# Side-chain replacements in a nanobody designed against an iron-only hydrogenase system regulator

The target was an iron-only hydrogenase system regulator from Lentisphaerota.

Target sequence: MAKKKKDNHIIVAIHVTDRVKQASRVQSVLTKYGGYIKTRIGLHEAKGKAASPNGLILLELVGADRCCRTVLADLNSVIGVEAKSVVFEH

Starting nanobody, numbered sequentially along the chain: QVQLVESGGGLVQPGGSLRLSCAASRSISGALYMGWYRQAPGKERESVASHSTSLGADYADSVKGRFTISRDNAKNTVYLQMNSLKPEDTAVYYCTTLYSSALEPSWGQGTQVTVSS

Folding the sequences together gives this model.
Amino acid sequence: MAKKKKDNHIIVAIHVTDRVKQASRVQSVLTKYGGYIKTRIGLHEAKGKAASPNGLILLELVGADRCCRTVLADLNSVIGVEAKSVVFEH
Amino acid sequence: QVQLVESGGGLVQPGGSLRLSCAASRSISGALYMGWYRQAPGKERESVASHSTSLGADYADSVKGRFTISRDNAKNTVYLQMNSLKPEDTAVYYCTTLYSSALEPSWGQGTQVTVSS
């Protein structure tokens, strides 16, 4: 029995420039890849200007690098969304 | 690794049209995502049009119905057709792609579009 190295540990940072307008599109992408998302943290301006449309989402993904690339492609295709990743190989 | 070169910008009157091209140094049939951004003087960069293989095309509200993203795989080129141009469309336009072999999008250096009477 050969146990291969576990899935890579992947962090995705997502900047949303109009999170009110784009929330449903972003959520649809996250739902599509929900089986690969271990942790999701939503960040927005903690200094309490509810009028700010911008937000950050951090994801912890598990899975093959190919899945991460597909997630990044779909996220970046949503207008007002810019996504970047960091990959830790195990 | 991939180089992207935009062209087709210029000076145009309101109501006019331009077609921007983004030539890629590699086959674009492997691109999972393609997009166009713009940045006007004194403003933050904003996404304008995008396409992914699984979600299709998306457009900023300010350009819906006027701009169309497309590609020609045989020419390794991504296009942005811009119709009914307005002074507010004046900006440097950047193309971007994400290949299945990459973890970050690639970016061009931009082409200037100026809409002025």

All structures and binding outcomes described here were computed, not measured.

## Leu103Phe

Replacing binder Leu103 in CDR3 with phenylalanine was predicted to be beneficial. The leucine had touched only target Arg69. The ring also reached Ile10, Asp65 and Val87, and its backbone formed a hydrogen bond with target Ser85. Broader nonpolar contact, the new bond or both may have accounted for the gain. This variant became the template, the best design so far and the basis for the next trial.

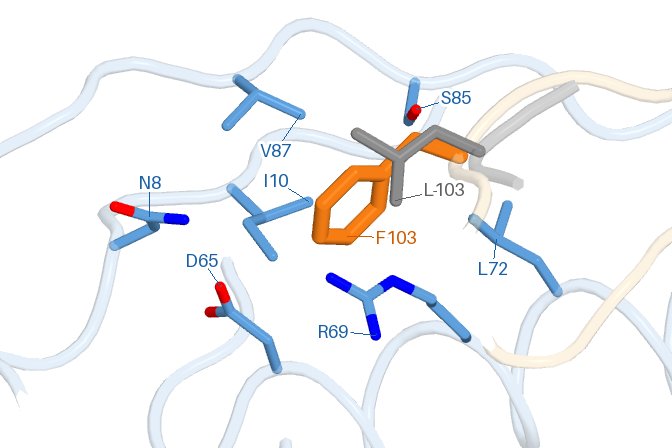
Leu103Phe near target Ile10, Asp65, Arg69, Ser85 and Val87, with the old side chain gray, the new one orange and target residues blue. Here and below, any dashes link polar atoms that lie close in one sampled model; some don't hold up in repeat predictions, and the text doesn't count them.

## Asp58Ala and Pro105Lys

Asp58Ala in CDR2 and Pro105Lys in CDR3 together made binding more likely, by the model. Ala58 stayed against target Ile79 but gave up the aspartate's salt bridge to Arg25 and hydrogen bond to the Ile79 backbone. Whereas Pro105 had no consistent contact, Lys105 hydrogen-bonded to target Asn76 and formed a salt bridge with Glu82. These additions plausibly outweighed the losses, although neither replacement was tested alone. Both entered the template.

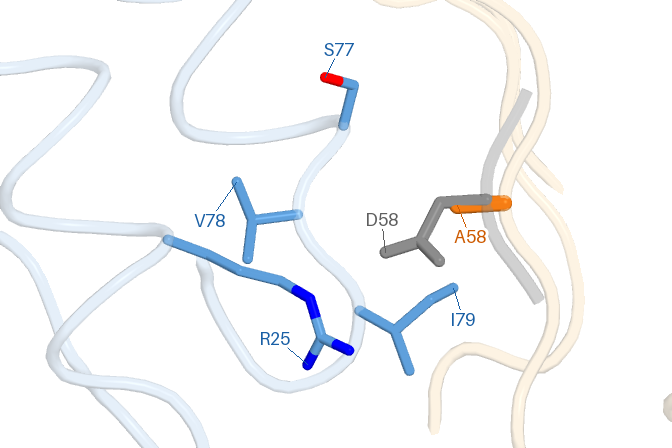
Asp58Ala beside target Arg25, Ser77 and Ile79.

## Ser54His and Phe103Gly

The combination of Ser54His in CDR2 and Phe103Gly was predicted to be neutral. His54 preserved the hydrogen bonds to target Lys32 and Asp74 and added contact with Thr70. Gly103 lost the ring's contacts but bonded to target Ser85 backbone to backbone, while binder Glu104 gained a salt bridge with target Lys84. The ring therefore appeared dispensable when other contacts compensated. The template was unchanged.

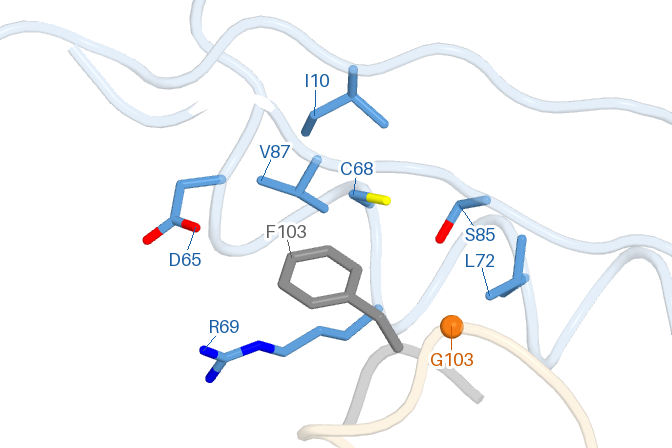
Phe103Gly near target Ile10, Arg69, Ser85 and Val87.

## Ser54Glu and Leu55Asp

Introducing Ser54Glu and Leu55Asp into CDR2 was predicted to be deleterious. Glu54 formed a salt bridge with target Lys32 but lost the serine's bond to Asp74. Leu55 had rested against that same aspartate, and Asp55 now placed a negative charge beside it. Binder Ser52 also lost its bond to target Ser77. Repulsion near Asp74 was a likely cause, and the pair was discarded.

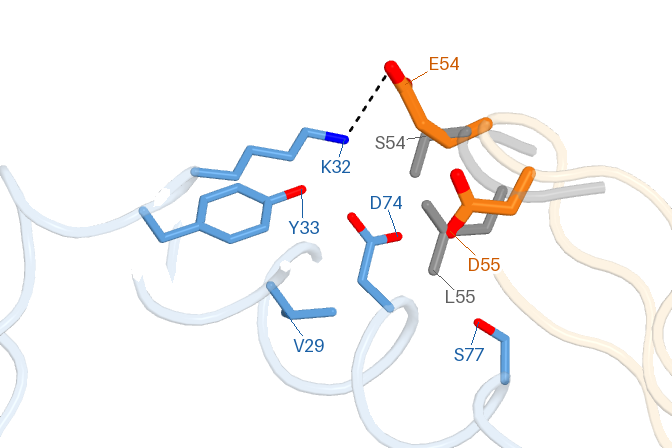
Ser54Glu and Leu55Asp near target Lys32, Asp74 and Ser77.

## Tyr33Arg and Ser54Gln

With Tyr33Arg in CDR1 and Ser54Gln, the nanobody was far less likely to bind, by the model. Binder Tyr33 had lain against Ala73, Asn76 and Ser77 of a target helix, and Ser54 had bonded to Lys32 and Asp74. The variant could not be placed reliably on the target, so its contacts offered no explanation. A flexible, charged arginine may have suited the helix surface poorly, but Gln54 could also have contributed. Neither was kept.

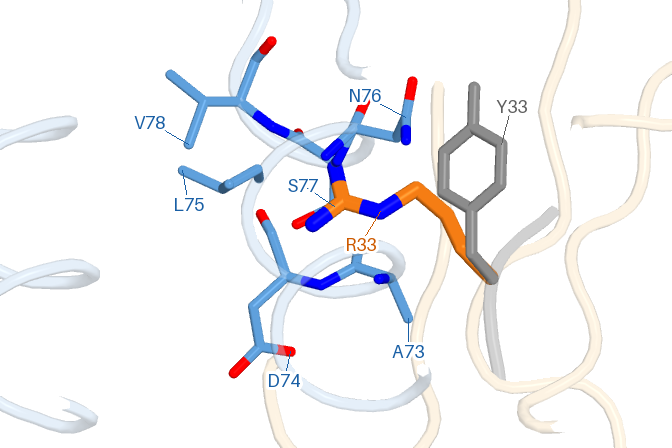
Tyr33Arg, with the variant overlaid on the template's pose, near target Ala73, Asn76 and Ser77.

## Ser50Leu

Ser50Leu in CDR2 had a neutral predicted effect. The serine's hydrogen bond to the target Ser77 backbone gave way to leucine contacts with Ser77, Val78 and Ile79. Binder Ala58 lost touch with Ile79, while framework Ser47 bonded to the target Gly80 backbone. Nonpolar contact apparently made up for the lost polar bond without improving on it, and Ser50 was retained.

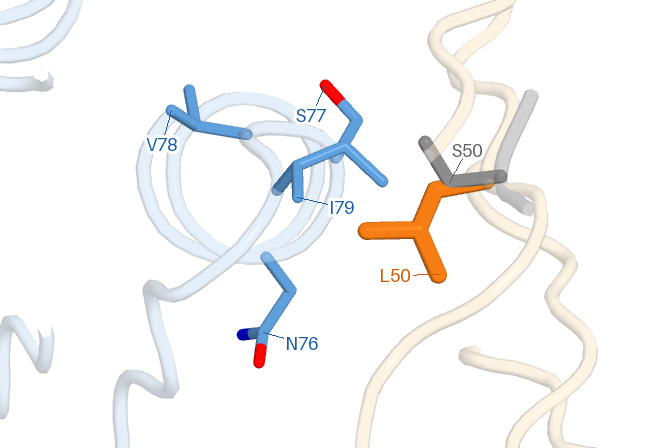
Ser50Leu beside target Ser77, Val78 and Ile79.

## Tyr33Phe

Removing the hydroxyl of binder Tyr33 through Tyr33Phe was predicted to be deleterious. Phenylalanine touched the same target residues, Ala73, Asn76 and Ser77, and binder Ser47 gained a bond to the target Gly80 backbone. The contacts thus did not explain the decline. Because this was a single replacement, it nevertheless suggested that the hydroxyl mattered, perhaps by suiting the polar surroundings. Tyrosine stayed in the template.

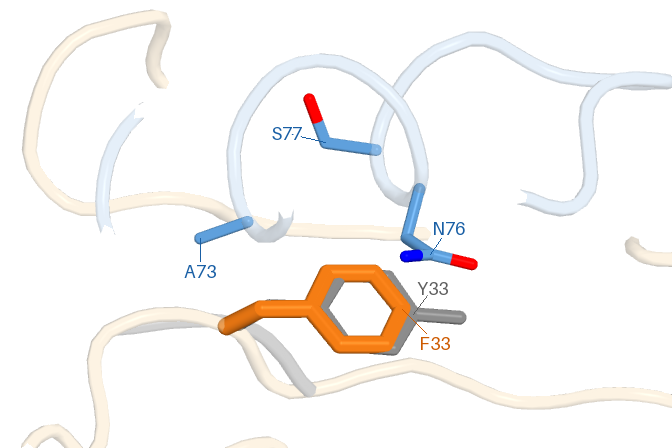
Tyr33Phe against target Ala73, Asn76 and Ser77.

## Ser50Thr and Ser52Arg

The CDR2 replacements Ser50Thr and Ser52Arg lowered the modelled likelihood of binding. Thr50 reproduced the serine's contacts. Arg52 exchanged hydrogen bonds to target Asp74 and Ser77 for a salt bridge with Asp74 and contact along the helix. However, binder Ser54 lost its own bond to Asp74, and framework Arg45 came near the similarly charged target Lys84. The bulky arginine may have disturbed its neighbors, though its effect was not isolated. The pair was dropped.

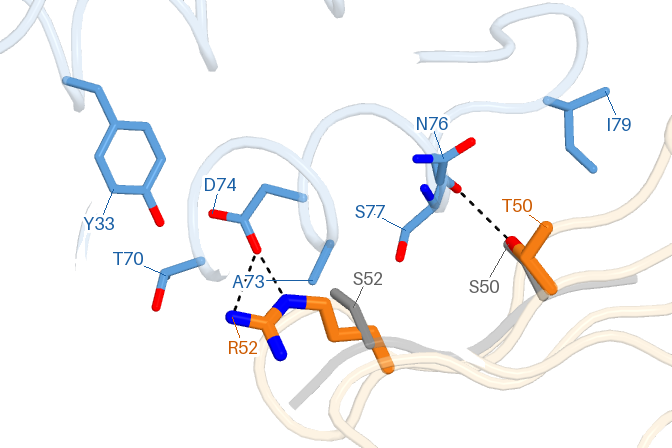
Ser52Arg and Ser50Thr near target Ala73, Asp74 and Ser77.

## Tyr33Asn and Lys105Asn

Tyr33Asn combined with Lys105Asn was predicted to be strongly deleterious. Asn33 bonded to the target Ala73 backbone but no longer covered Asn76 or Ser77. Asn105 only grazed target Asn76, losing both the hydrogen bond to it and the salt bridge with Glu82. Shortening both side chains probably left too little holding this region, and the template kept tyrosine and lysine.

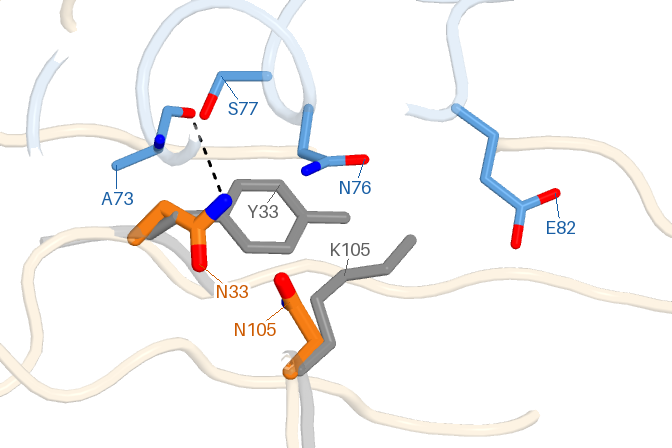
Tyr33Asn and Lys105Asn near target Ala73, Asn76, Ser77 and Glu82.

## Ser52Gly

By the model, Ser52Gly left the likelihood of binding about the same. Glycine lost the hydrogen bonds to target Asp74 and Ser77 and made only marginal contact, while binder Leu55 gained contact with Ser77. The serine's bonds therefore seemed nonessential, but with no predicted benefit the replacement was not adopted.

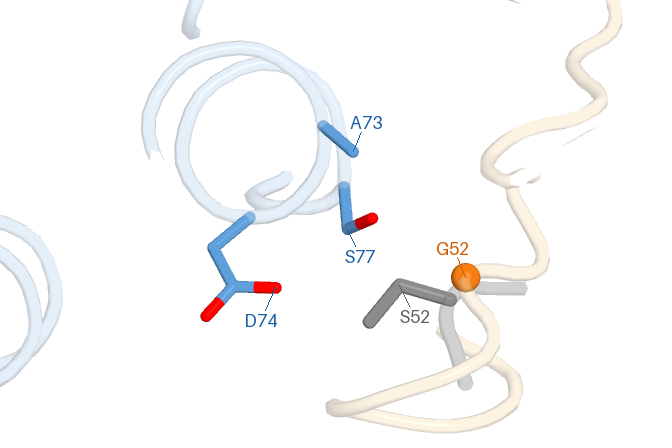
Ser52Gly near target Ala73, Asp74 and Ser77.

## Tyr33Leu and Leu55Met

A variant carrying Tyr33Leu and Leu55Met was less likely to bind, by the model. Leu33 met the same helix residues as tyrosine, and Met55 added target Val29 to the existing Asp74 contact. Elsewhere, binder Lys105 lost its salt bridge with target Glu82, and Ser52 its bond to Ser77. Loss of the tyrosine or the salt bridge could have explained the decline. The template stood.

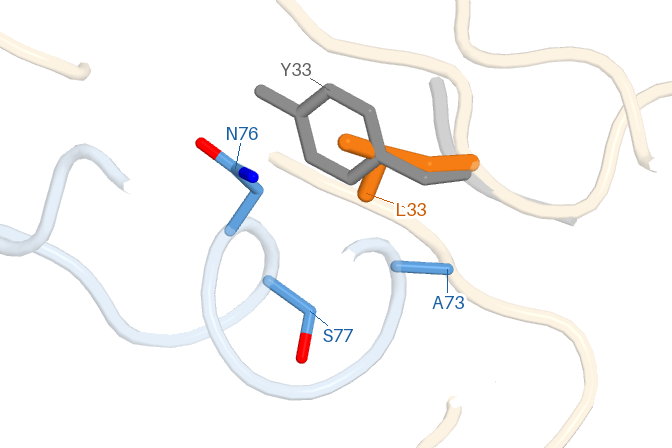
Tyr33Leu against target Ala73, Asn76 and Ser77.

## Ala102Ser and Phe103Ser

Ala102Ser and Phe103Ser in CDR3 were jointly predicted to be beneficial. Position 102 remained peripheral, brushing target Leu72 instead of Arg69. Ser103 gave up the ring's nonpolar contacts but bonded to target Ser85 both backbone to backbone and through its side chain. Binder Glu104 gained a salt bridge with target Lys84 and framework Tyr37 met Glu82, although Ser52 lost its bond to Ser77.

As with glycine earlier, a small residue at 103 may have let CDR3 settle against the target strand. A contribution from Ser102 could not be excluded, and both serines entered the template.

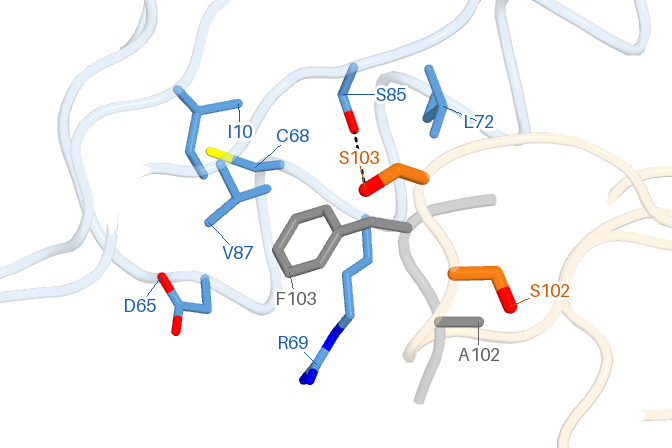
Phe103Ser and Ala102Ser near target Arg69, Leu72, Ser85 and Val87.

## Ala58Arg and Ser103Phe

Pairing Ala58Arg with Ser103Phe was deleterious in the prediction. Arg58 still touched target Ile79 but brought a positive charge close to Arg25. Phe103 made extensive contacts, including target Ile10, Leu72 and Val87, yet the side-chain bond to Ser85 disappeared, as did the binder's Glu104 salt bridge and Tyr37 contact. Repulsion and poorer pairing with the strand were both plausible causes. Neither replacement was retained.

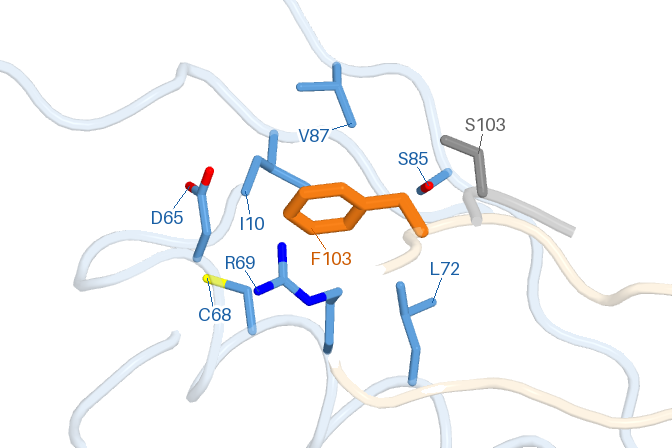
Ser103Phe near target Ile10, Arg69, Leu72, Ser85 and Val87.

## Lys105Tyr

On its own, Lys105Tyr was predicted to be strongly deleterious. Lysine had linked target Asn76 and Glu82, whereas the tyrosine variant yielded no dependable binding arrangement. An uncharged, rigid ring could not supply the salt bridge and may have fitted poorly. Consistent with the earlier asparagine variant, this pointed to a need for a long, positive side chain, and Lys105 was kept.

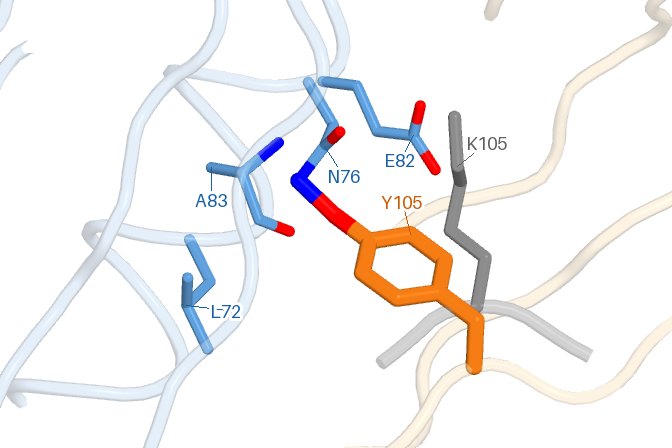
Lys105Tyr near target Asn76 and Glu82.

## Thr53Val and Ala57Ser

The predicted effect of Thr53Val and Ala57Ser in CDR2 was neutral. Neither position contacted the target consistently before or after replacement, which probably explained why these modest changes in polarity mattered little. They were not carried forward.

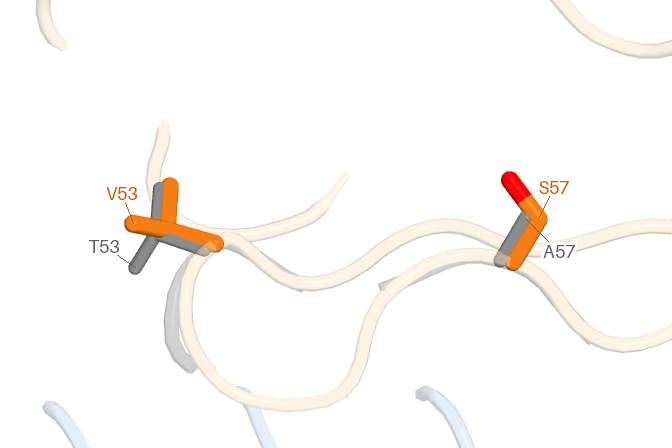
Thr53Val and Ala57Ser, with no target residue close enough to be drawn.

## Ala58Asn and Ser103Met

Binding became less likely, by the model, with Ala58Asn and Ser103Met. Asn58 kept the target Ile79 contact and bonded to the Ser77 backbone, and binder Ser52 regained its bond to Ser77. Met103 reached target Asp65, Arg69 and Val87 but lacked the side-chain bond to Ser85. The binder's Glu104 salt bridge and Tyr37 contact were again lost, suggesting that bulk at 103 competed with them, although Asn58 may have shared responsibility. The template was retained.

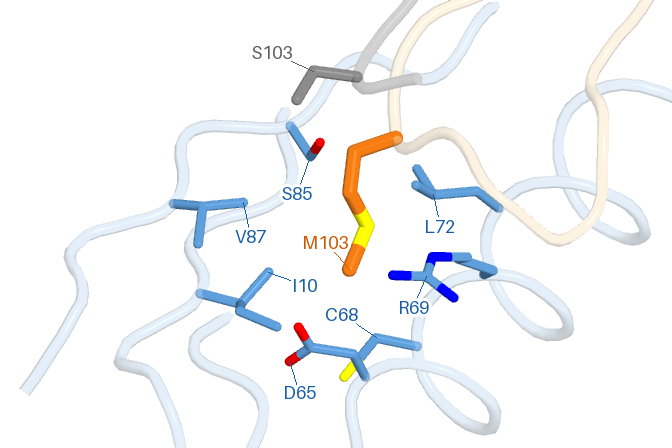
Ser103Met near target Asp65, Arg69, Ser85 and Val87.

## Tyr33Gln and Glu104Asp

Tyr33Gln together with Glu104Asp in CDR3 was predicted to be deleterious. Gln33 kept the helix contacts and added a bond to the target Asn76 backbone, and Asp104 preserved the salt bridge with Lys84. Binder Ser50 gained a bond to target Ser77, while Lys105 lay less closely against Glu82. These changes did not clearly explain the result, though it matched the other variants lacking binder Tyr33. The pair was not adopted.

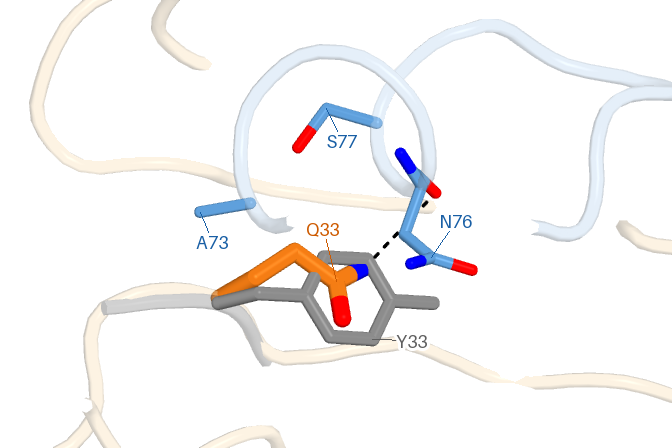
Tyr33Gln against target Ala73, Asn76 and Ser77.

## The resulting design

The best design carried Asp58Ala, Ala102Ser, Leu103Ser and Pro105Lys. By the model, it was far more likely to bind than the starting nanobody, although its interface was predicted with only moderate confidence.

Final sequence: QVQLVESGGGLVQPGGSLRLSCAASRSISGALYMGWYRQAPGKERESVASHSTSLGAAYADSVKGRFTISRDNAKNTVYLQMNSLKPEDTAVYYCTTLYSSSSEKSWGQGTQVTVSS

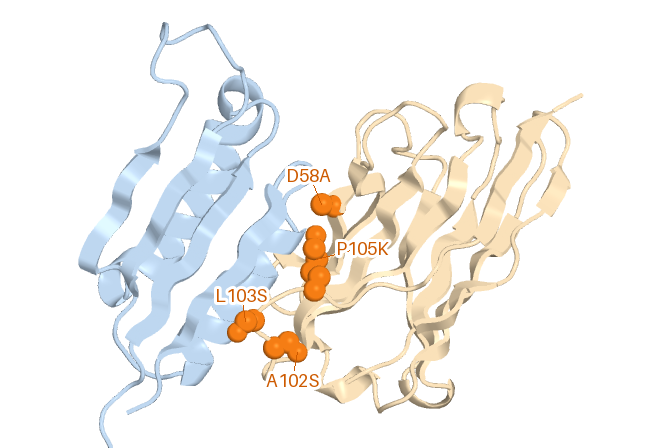
The final complex, with the target pale blue, the binder pale orange and side chains differing from the start shown as orange spheres.

## What the predictions favored

The predictions favored a binder that covered the target helix from Arg69 to Ser77 and paired with the strand bearing Glu82, Lys84 and Ser85. Single replacements gave the clearest support to binder Tyr33, with its hydroxyl intact, over target Ala73, Asn76 and Ser77, and to the long, positive Lys105 between target Asn76 and Glu82.

At binder position 103, phenylalanine improved on leucine, but the best arrangement had a small serine bonded to target Ser85, with acidic Glu104 meeting target Lys84. In CDR2, it placed hydrogen-bonding Ser54 between target Lys32 and Asp74 and a small, uncharged Ala58 against target Ile79. Binder position 50 tolerated leucine, and 52 tolerated glycine. Binder Leu32 and Leu98 supplied nonpolar helix contacts and framework Asp61 paired with target Lys21, but these positions were never varied.

The predictions argued against replacing binder Tyr33 or Lys105. On the weaker evidence of paired replacements, they also disfavored acidic residues beside target Asp74, a positive charge beside target Arg25, arginine at binder position 52, and restoring bulk at 103 at the expense of the strand contacts.